Mutating a minibinder against an inosine/xanthosine triphosphatase

The binder covers a stretch of β-strands and neighbouring helices on inosine/xanthosine triphosphatase from the Parcubacteria group, a surface with both hydrophobic and charged side chains. The 64-residue binder slots its own strand between two target strands and lays two helices alongside. All structures and binding effects here are computed, and only experiments could confirm them.

Target sequence: MMPNEANANSAEWKFISTPVSSGIRKQPVSDCEGILGARNRARTALNEVSDAEFGVGIEGTLEMVSGICYLRTWSVVINDKGDEGSGAGPSVFVPANIVSLIRQGYQLGEAIEKTSGIPNARYEYGHIGLMTRNAISRLDEEAMAVQMALAALLHKKS

Starting binder: DDDDASSALFVIATEDGDDELAKLLQKMLEEAVEEAKKKGKDKTEEDVLAAMVAKLYARFAKKR

Every mutation is in the binder. Each step is made on, and compared with, the current lead, meaning the best design so far.

1. Q: Would you expect p.Asp4Glu/p.Leu29Met to help this binder engage the target? A: No, predicted engagement seems unaffected, and the starting design remains the current lead. Binder loop position 4 makes no lasting contact with either acid. In the first helix, Met29 lies against target Trp13 and Phe15 as leucine does, so one flexible hydrophobic side chain apparently substitutes for another.

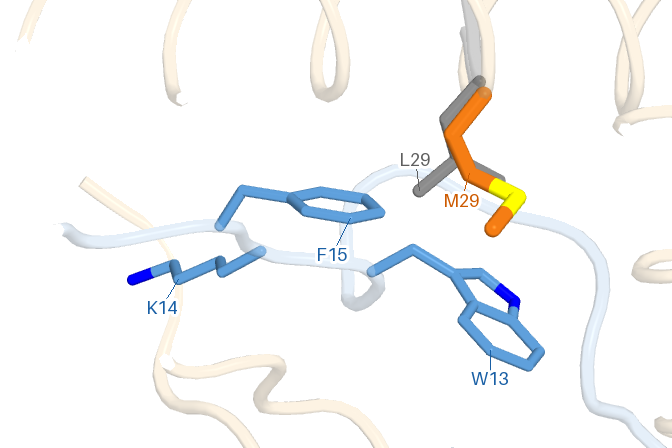
Binder p.Leu29Met beside target Trp13, Lys14 and Phe15, with the old side chain gray, the new one orange and target residues blue. Each close-up shows one of several predicted models, with close polar atoms joined by dashes; the text follows the consensus of the predictions, so the two can differ.

2. Q: Gain, loss or no change from p.Leu49Ala/p.Lys63Leu? A: A predicted loss, so neither is kept. In the binder's second helix, Leu49 rests on target Phe54 and Leu154, whereas alanine only grazes Leu150 and Leu154. Binder position 63 trades a salt bridge with target Asp140 for nonpolar contact with Ala135 and Ile136. Lost packing, lost charge pairing or both could be responsible.

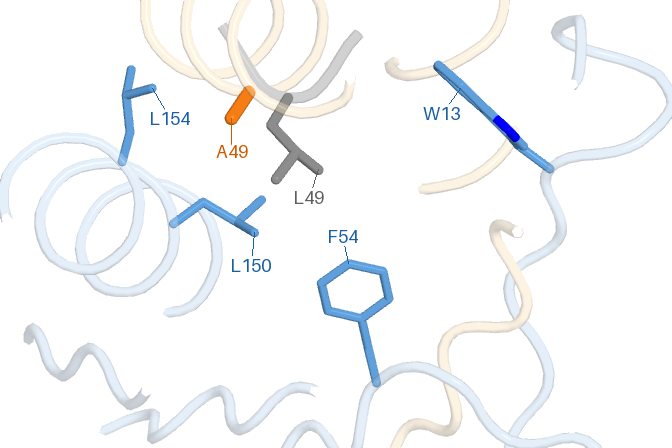
Binder p.Leu49Ala with target Trp13, Phe54, Leu150 and Leu154.

3. Q: Would the p.Ile12Tyr/p.Leu49Phe variant be preferred over the current lead? A: No, the current lead is predicted to bind better and stays. Tyr12 keeps the binder strand's backbone bonds to target Ile16 and Thr18, but exchanges Phe15 for Ile58. Binder Phe49 adds target Leu150 and Leu153. Meanwhile, binder Ala13 loses its backbone bond to target Ile58, suggesting that the added bulk disturbs strand pairing.

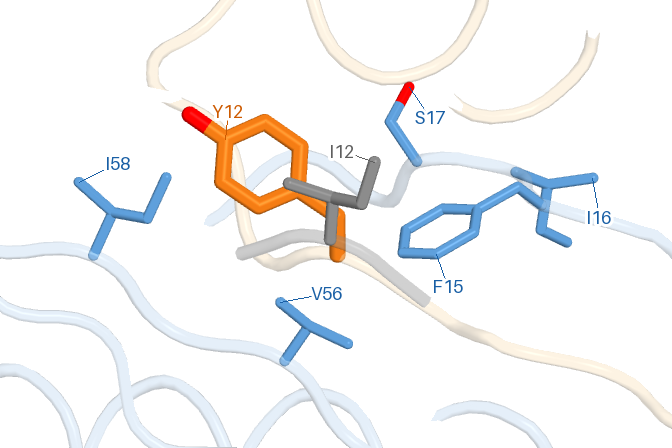
Binder p.Ile12Tyr with target Phe15, Ile16, Ser17, Val56 and Ile58.

4. Q: Suppose p.Ser6Thr/p.Val11Ala/p.Leu25Glu were introduced. What would happen to binding? A: It is predicted to weaken greatly, and the variant is dropped. No reliable bound arrangement emerges, so only the old contacts offer clues. Binder Ser6 hydrogen-bonds to target Trp13, and the strand's Val11 nestles among target Ile16, Thr18, Ala45, Val49 and Ala52. Leu25, in the binder's first helix, covers target Phe15, Ala143 and Val146. Shrinking one hydrophobic side chain and charging another plausibly undermines both patches.

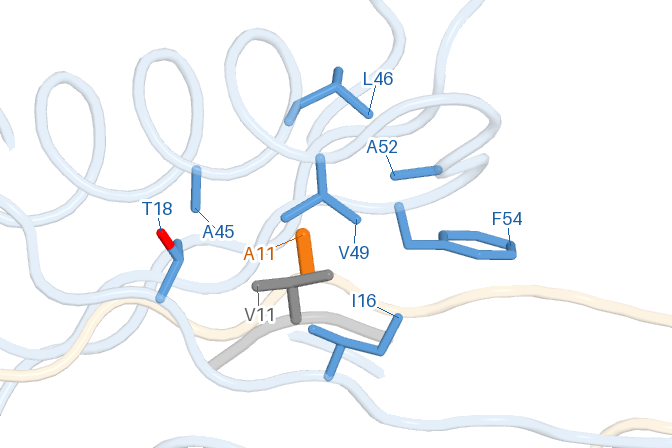
The site of binder p.Val11Ala, with target Ile16, Thr18, Ala45, Val49 and Ala52.

5. Q: Would you expect p.Leu9Phe/p.Ala22Val to help engagement? A: No, it should hinder predicted engagement, so the current lead stands. On the binder strand, Phe9 retains leucine's contacts with target Lys14, Ile16, Asp51 and Ala52 and adds Val49. In the first helix, Val22 adds target Ser17. However, binder Phe10, Val11 and Ile12 lose touch with target Trp13, Ala52 and Ser17, respectively, perhaps because the larger side chains crowd the strand.

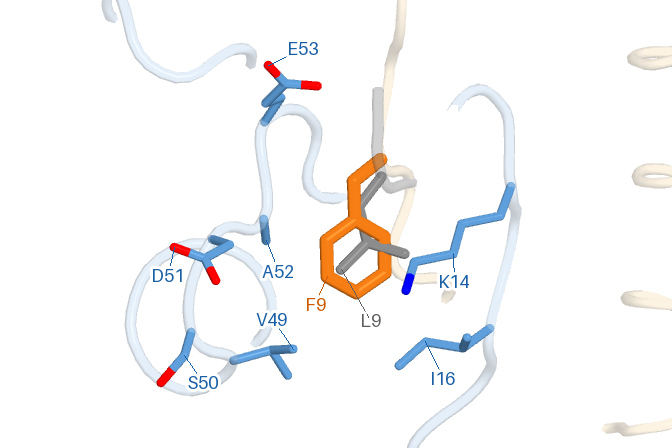
Binder p.Leu9Phe with target Lys14, Ile16, Val49, Asp51 and Ala52.

6. Q: Gain, loss or no change from p.Ala13Gly/p.Glu46Lys? A: No change is predicted, and neither is adopted. Glycine at binder strand position 13 gives up contact with target Val20 and Arg41 and a backbone bond to Ile58, keeping the bond to Val56. Binder position 46, in the second helix, touches target Leu154 with either charge. The contacts do not explain why the losses are tolerated.

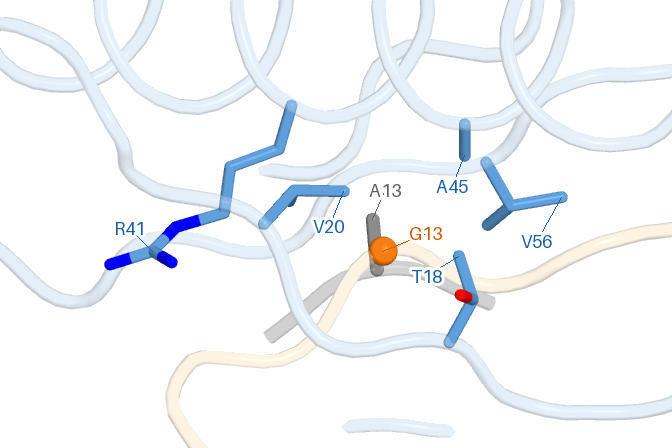
Binder p.Ala13Gly with target Thr18, Val20, Arg41, Ala45 and Val56.

7. Q: Would the p.Glu20Asp/p.Val48Thr/p.Arg59Tyr variant be preferred over the current lead? A: No, modelled binding favors the current lead, which is retained. In the binder's helices, the shorter Asp20 still touches target Leu139 but loses the salt bridge to Arg138, and uncharged Tyr59 loses the one to target Asp140. Binder Thr48 meets target Trp13 as valine does. The broken charge pairs are a likely cause.

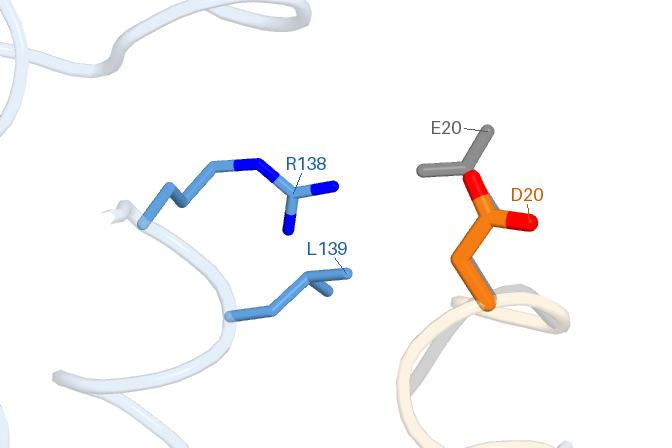
Binder p.Glu20Asp with target Arg138 and Leu139.

8. Q: Suppose p.Ser6Gly/p.Leu9Phe/p.Gly17Ala were introduced. What would happen to binding? A: It would probably weaken, by prediction, so none is kept. Binder Gly6 loses the hydrogen bond to target Trp13, and Phe9 again adds target Val49. Binder loop position 17 only skims the target either way, but nearby Asp19 loses a hydrogen bond to target Ser17. Phe9 now appears in two weaker variants, though never alone.

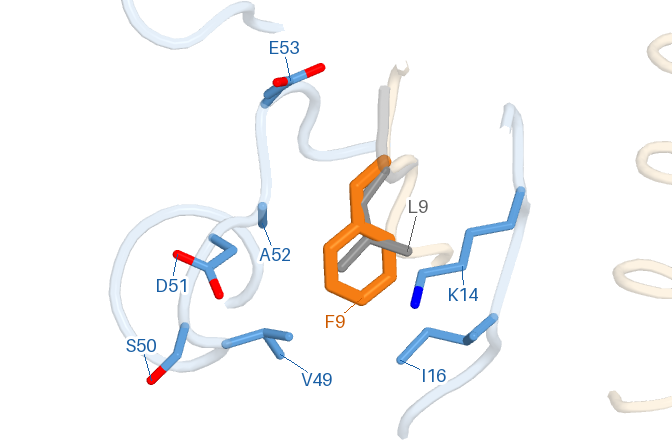
Binder p.Leu9Phe with target Lys14, Ile16, Val49, Asp51 and Ala52.

9. Q: Would you expect p.Phe10Met/p.Ala13Val to help engagement? A: No, modelled engagement should suffer, and the current lead stays. On the binder strand, Met10 keeps target Trp13, Phe15 and Phe54 but loses Val56. Val13 gains target Ala45 but loses the backbone bond to Ile58, and binder Glu15 and Asp18 lose their salt bridges to target Arg41 and Arg138. Since Gly13 tolerates some of these losses, the missing aromatic ring or valine's bulk may matter more.

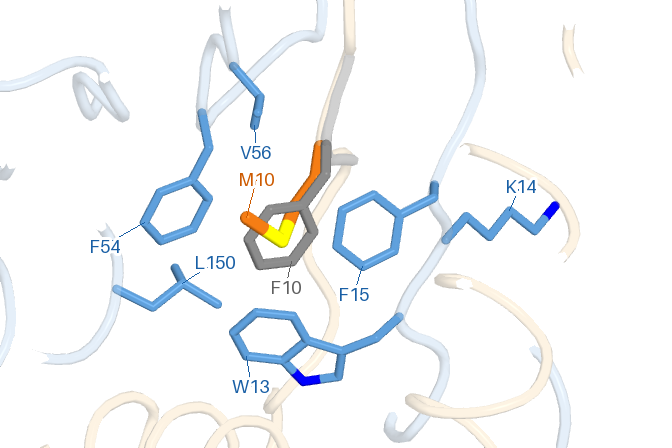
Binder p.Phe10Met with target Trp13, Phe15, Phe54, Val56 and Leu150.

10. Q: Gain, loss or no change from p.Leu29Phe/p.Leu56Thr/p.Lys63Arg? A: A predicted gain, and this variant becomes the current lead. Binder Phe29 stays on target Trp13 and exchanges Phe15 for Glu12. In the second helix, Thr56 keeps target Met144 and hydrogen-bonds to Gln147, which leucine only touches. Binder Arg63 preserves the salt bridge to target Asp140 and also bonds to the backbone of Ala135. The new hydrogen bonds plausibly help, but no single mutation can be credited.

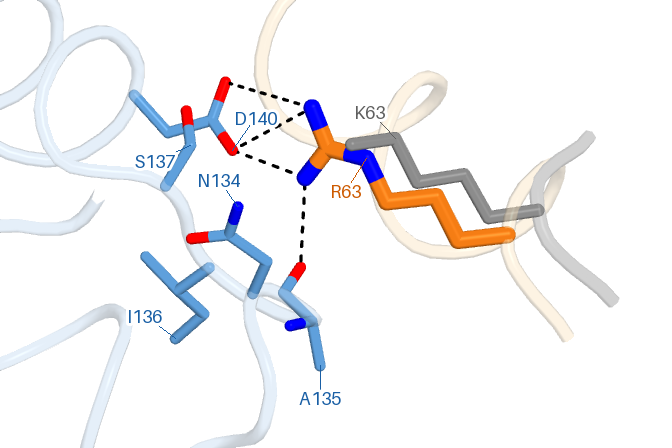
Binder p.Lys63Arg, with the old binder overlaid on the new pose, beside target Ala135, Ile136 and Asp140.

11. Q: Would the p.Thr14Ala/p.Glu15Asp variant be preferred over the current lead? A: No, the current lead is predicted to bind far better and remains. At the end of the binder strand, Ala14 still touches target Ile58 but loses threonine's backbone bonds to Thr18 and Val20. Binder Asp15 keeps the salt bridge to target Arg41 but sits near the like-charged Glu59. A frayed strand end and repulsion could both contribute.

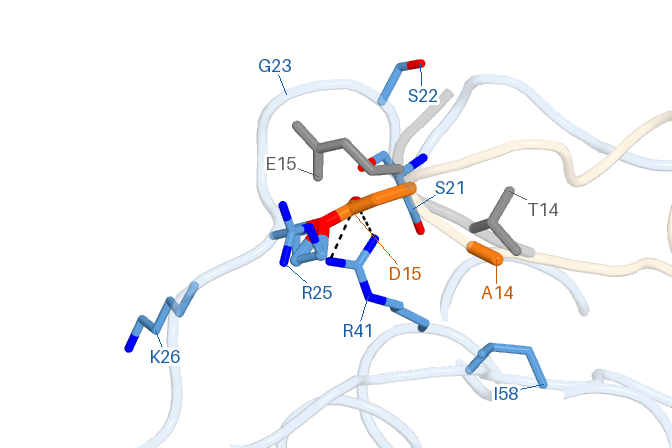
Binder p.Thr14Ala/p.Glu15Asp with target Ser21, Ser22, Lys26, Arg41 and Ile58.

12. Q: Suppose p.Ile12Val/p.Leu49Phe were introduced. What would happen to binding? A: Predicted binding would weaken sharply, so both are discarded. The smaller binder Val12 keeps its backbone bonds and target Val56 but loses Phe15 and Ser17. In the current lead, binder Leu49 touches target Gln147, Leu150, Ala151 and Leu154, while phenylalanine holds only the leucines. Both positions seem sensitive to shape, although this step and step 3 each change them together.

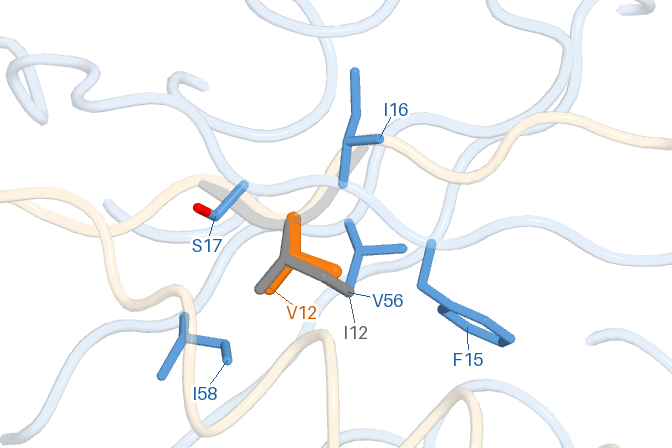
Binder p.Ile12Val with target Phe15, Ile16, Ser17, Val56 and Ile58.

13. Q: Would you expect p.Ala5Lys/p.Val53Ile to help engagement? A: No, computed engagement seems unaffected, and the current lead is unchanged. Binder loop residue Ala5 only brushes target Ser10, and lysine finds no stable partner. In the second helix, the longer Ile53 keeps target Gln147 and reaches Met148, apparently too small an addition to matter here.

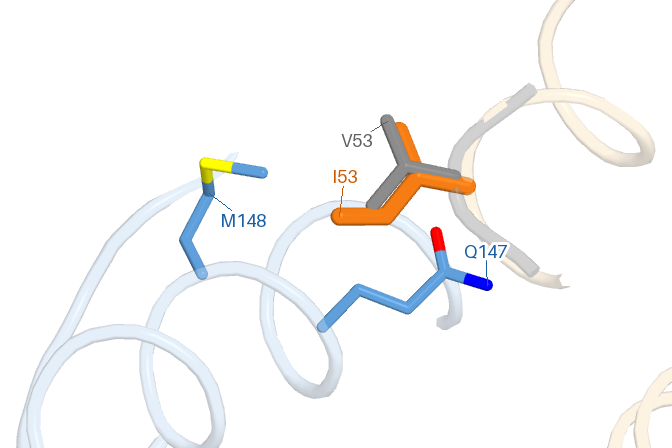
Binder p.Val53Ile with target Gln147 and Met148.

14. Q: Gain, loss or no change from p.Leu9Met/p.Val48Ala/p.Arg59Gln? A: A predicted loss, so none carries forward. Binder Met9 keeps its backbone pairing but loses target Lys14 and Ala52, while binder Ala48 still touches target Trp13. Neutral Gln59 gives up the salt bridge to target Asp140, as tyrosine does in step 7. Looser strand packing and the missing charge are both plausible causes.

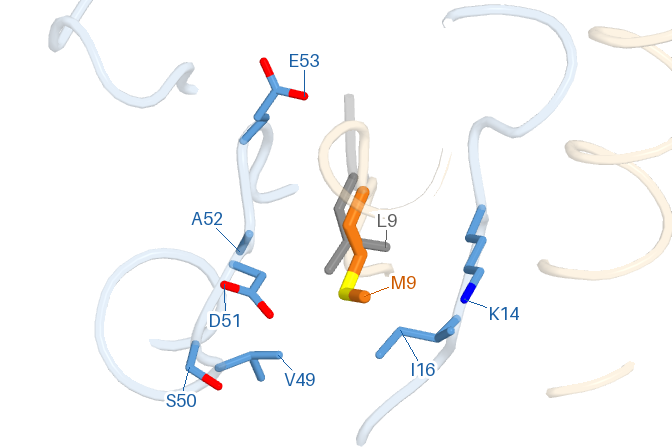
Binder p.Leu9Met with target Lys14, Ile16, Asp51 and Ala52.

15. Q: Would the p.Leu9Lys/p.Phe10Leu/p.Glu45Arg variant be preferred over the current lead? A: No, the current lead has better predicted binding and stays. Binder Lys9 bonds to the backbone of target Ser50 but leaves Lys14, Ile16 and Ala52, and binder Leu10 loses target Trp13 and Leu150. In the second helix, Arg45 gains a salt bridge to target Glu53 while leaving Leu154. The new polar contacts apparently cannot repay the lost hydrophobic ones.

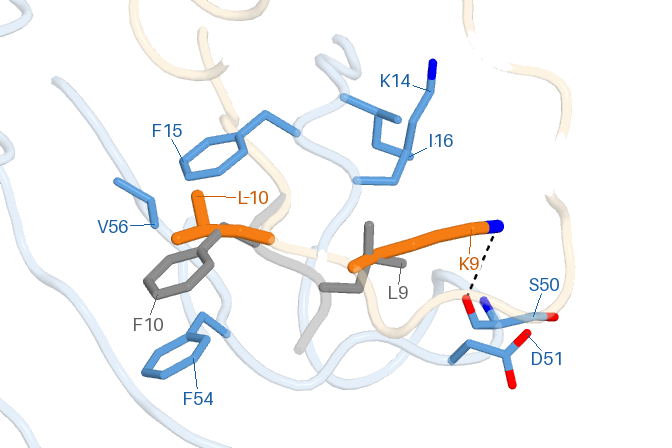
Binder p.Leu9Lys/p.Phe10Leu with target Lys14, Phe15, Ile16, Ser50, Asp51, Phe54 and Val56.

16. Q: Suppose p.Val53Ile/p.Phe60Ile were introduced. What would happen to binding? A: It would likely improve, by prediction, and this variant becomes the current lead. Binder Ile53 again reaches target Met148. Further along that helix, Ile60 keeps target Asp140 but loses Ile136 and Met144, while binder Thr56 gains Asp140. Ile53 brings no gain in step 13, which points to Ile60 or the pairing, though the contacts do not clearly explain why.

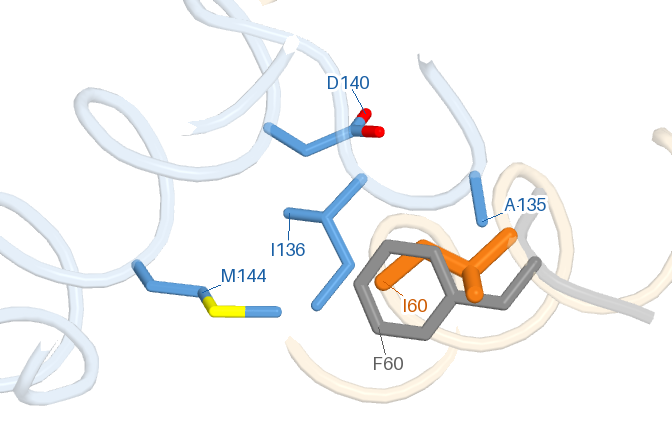
Binder p.Phe60Ile with target Ala135, Ile136, Asp140 and Met144.

The best design overall carries p.Leu29Phe/p.Val53Ile/p.Leu56Thr/p.Phe60Ile/p.Lys63Arg, from steps 10 and 16. Its modelled interface is confident, and it is predicted to bind far better than the start.

Final binder: DDDDASSALFVIATEDGDDELAKLLQKMFEEAVEEAKKKGKDKTEEDVLAAMIAKTYARIAKRR

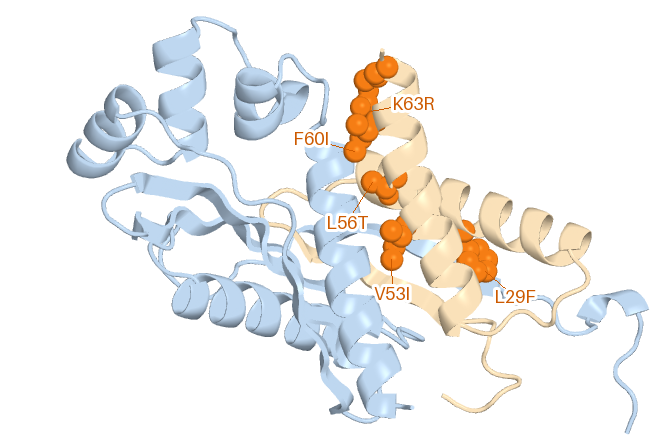
The final complex, with the target pale blue, the binder pale orange and side chains that differ from the start as orange spheres.

What does this target want from a binder? Because mutations come in groups, the preferences at single positions are inferences. The predictions favor a binder strand, positions 8 to 14, that pairs with target Glu12 to Val20 on one side and Glu53 to Ile58 on the other. It does best with closely fitting hydrophobic Leu9, Phe10, Val11 and Ile12, a small residue at 13, and Thr14 at its end.

In the binder's helices, the predictions favor Leu25 over target Phe15, a hydrophobic residue at 29 beside target Trp13, and Leu49 against target Leu150 and Leu154. Binder Thr56 offers target Gln147 a hydrogen bond, flanked by isoleucines at 53 and 60. Charges should be complementary and long enough to reach: binder Glu15 to target Arg41, Glu20 to target Arg138, and Arg59 and Arg63 to target Asp140.

The predictions argue against resizing the strand's large hydrophobic residues or binder Leu49, placing charge on hydrophobic patches, loosening the strand's end, or removing the positive charges that face target Asp140.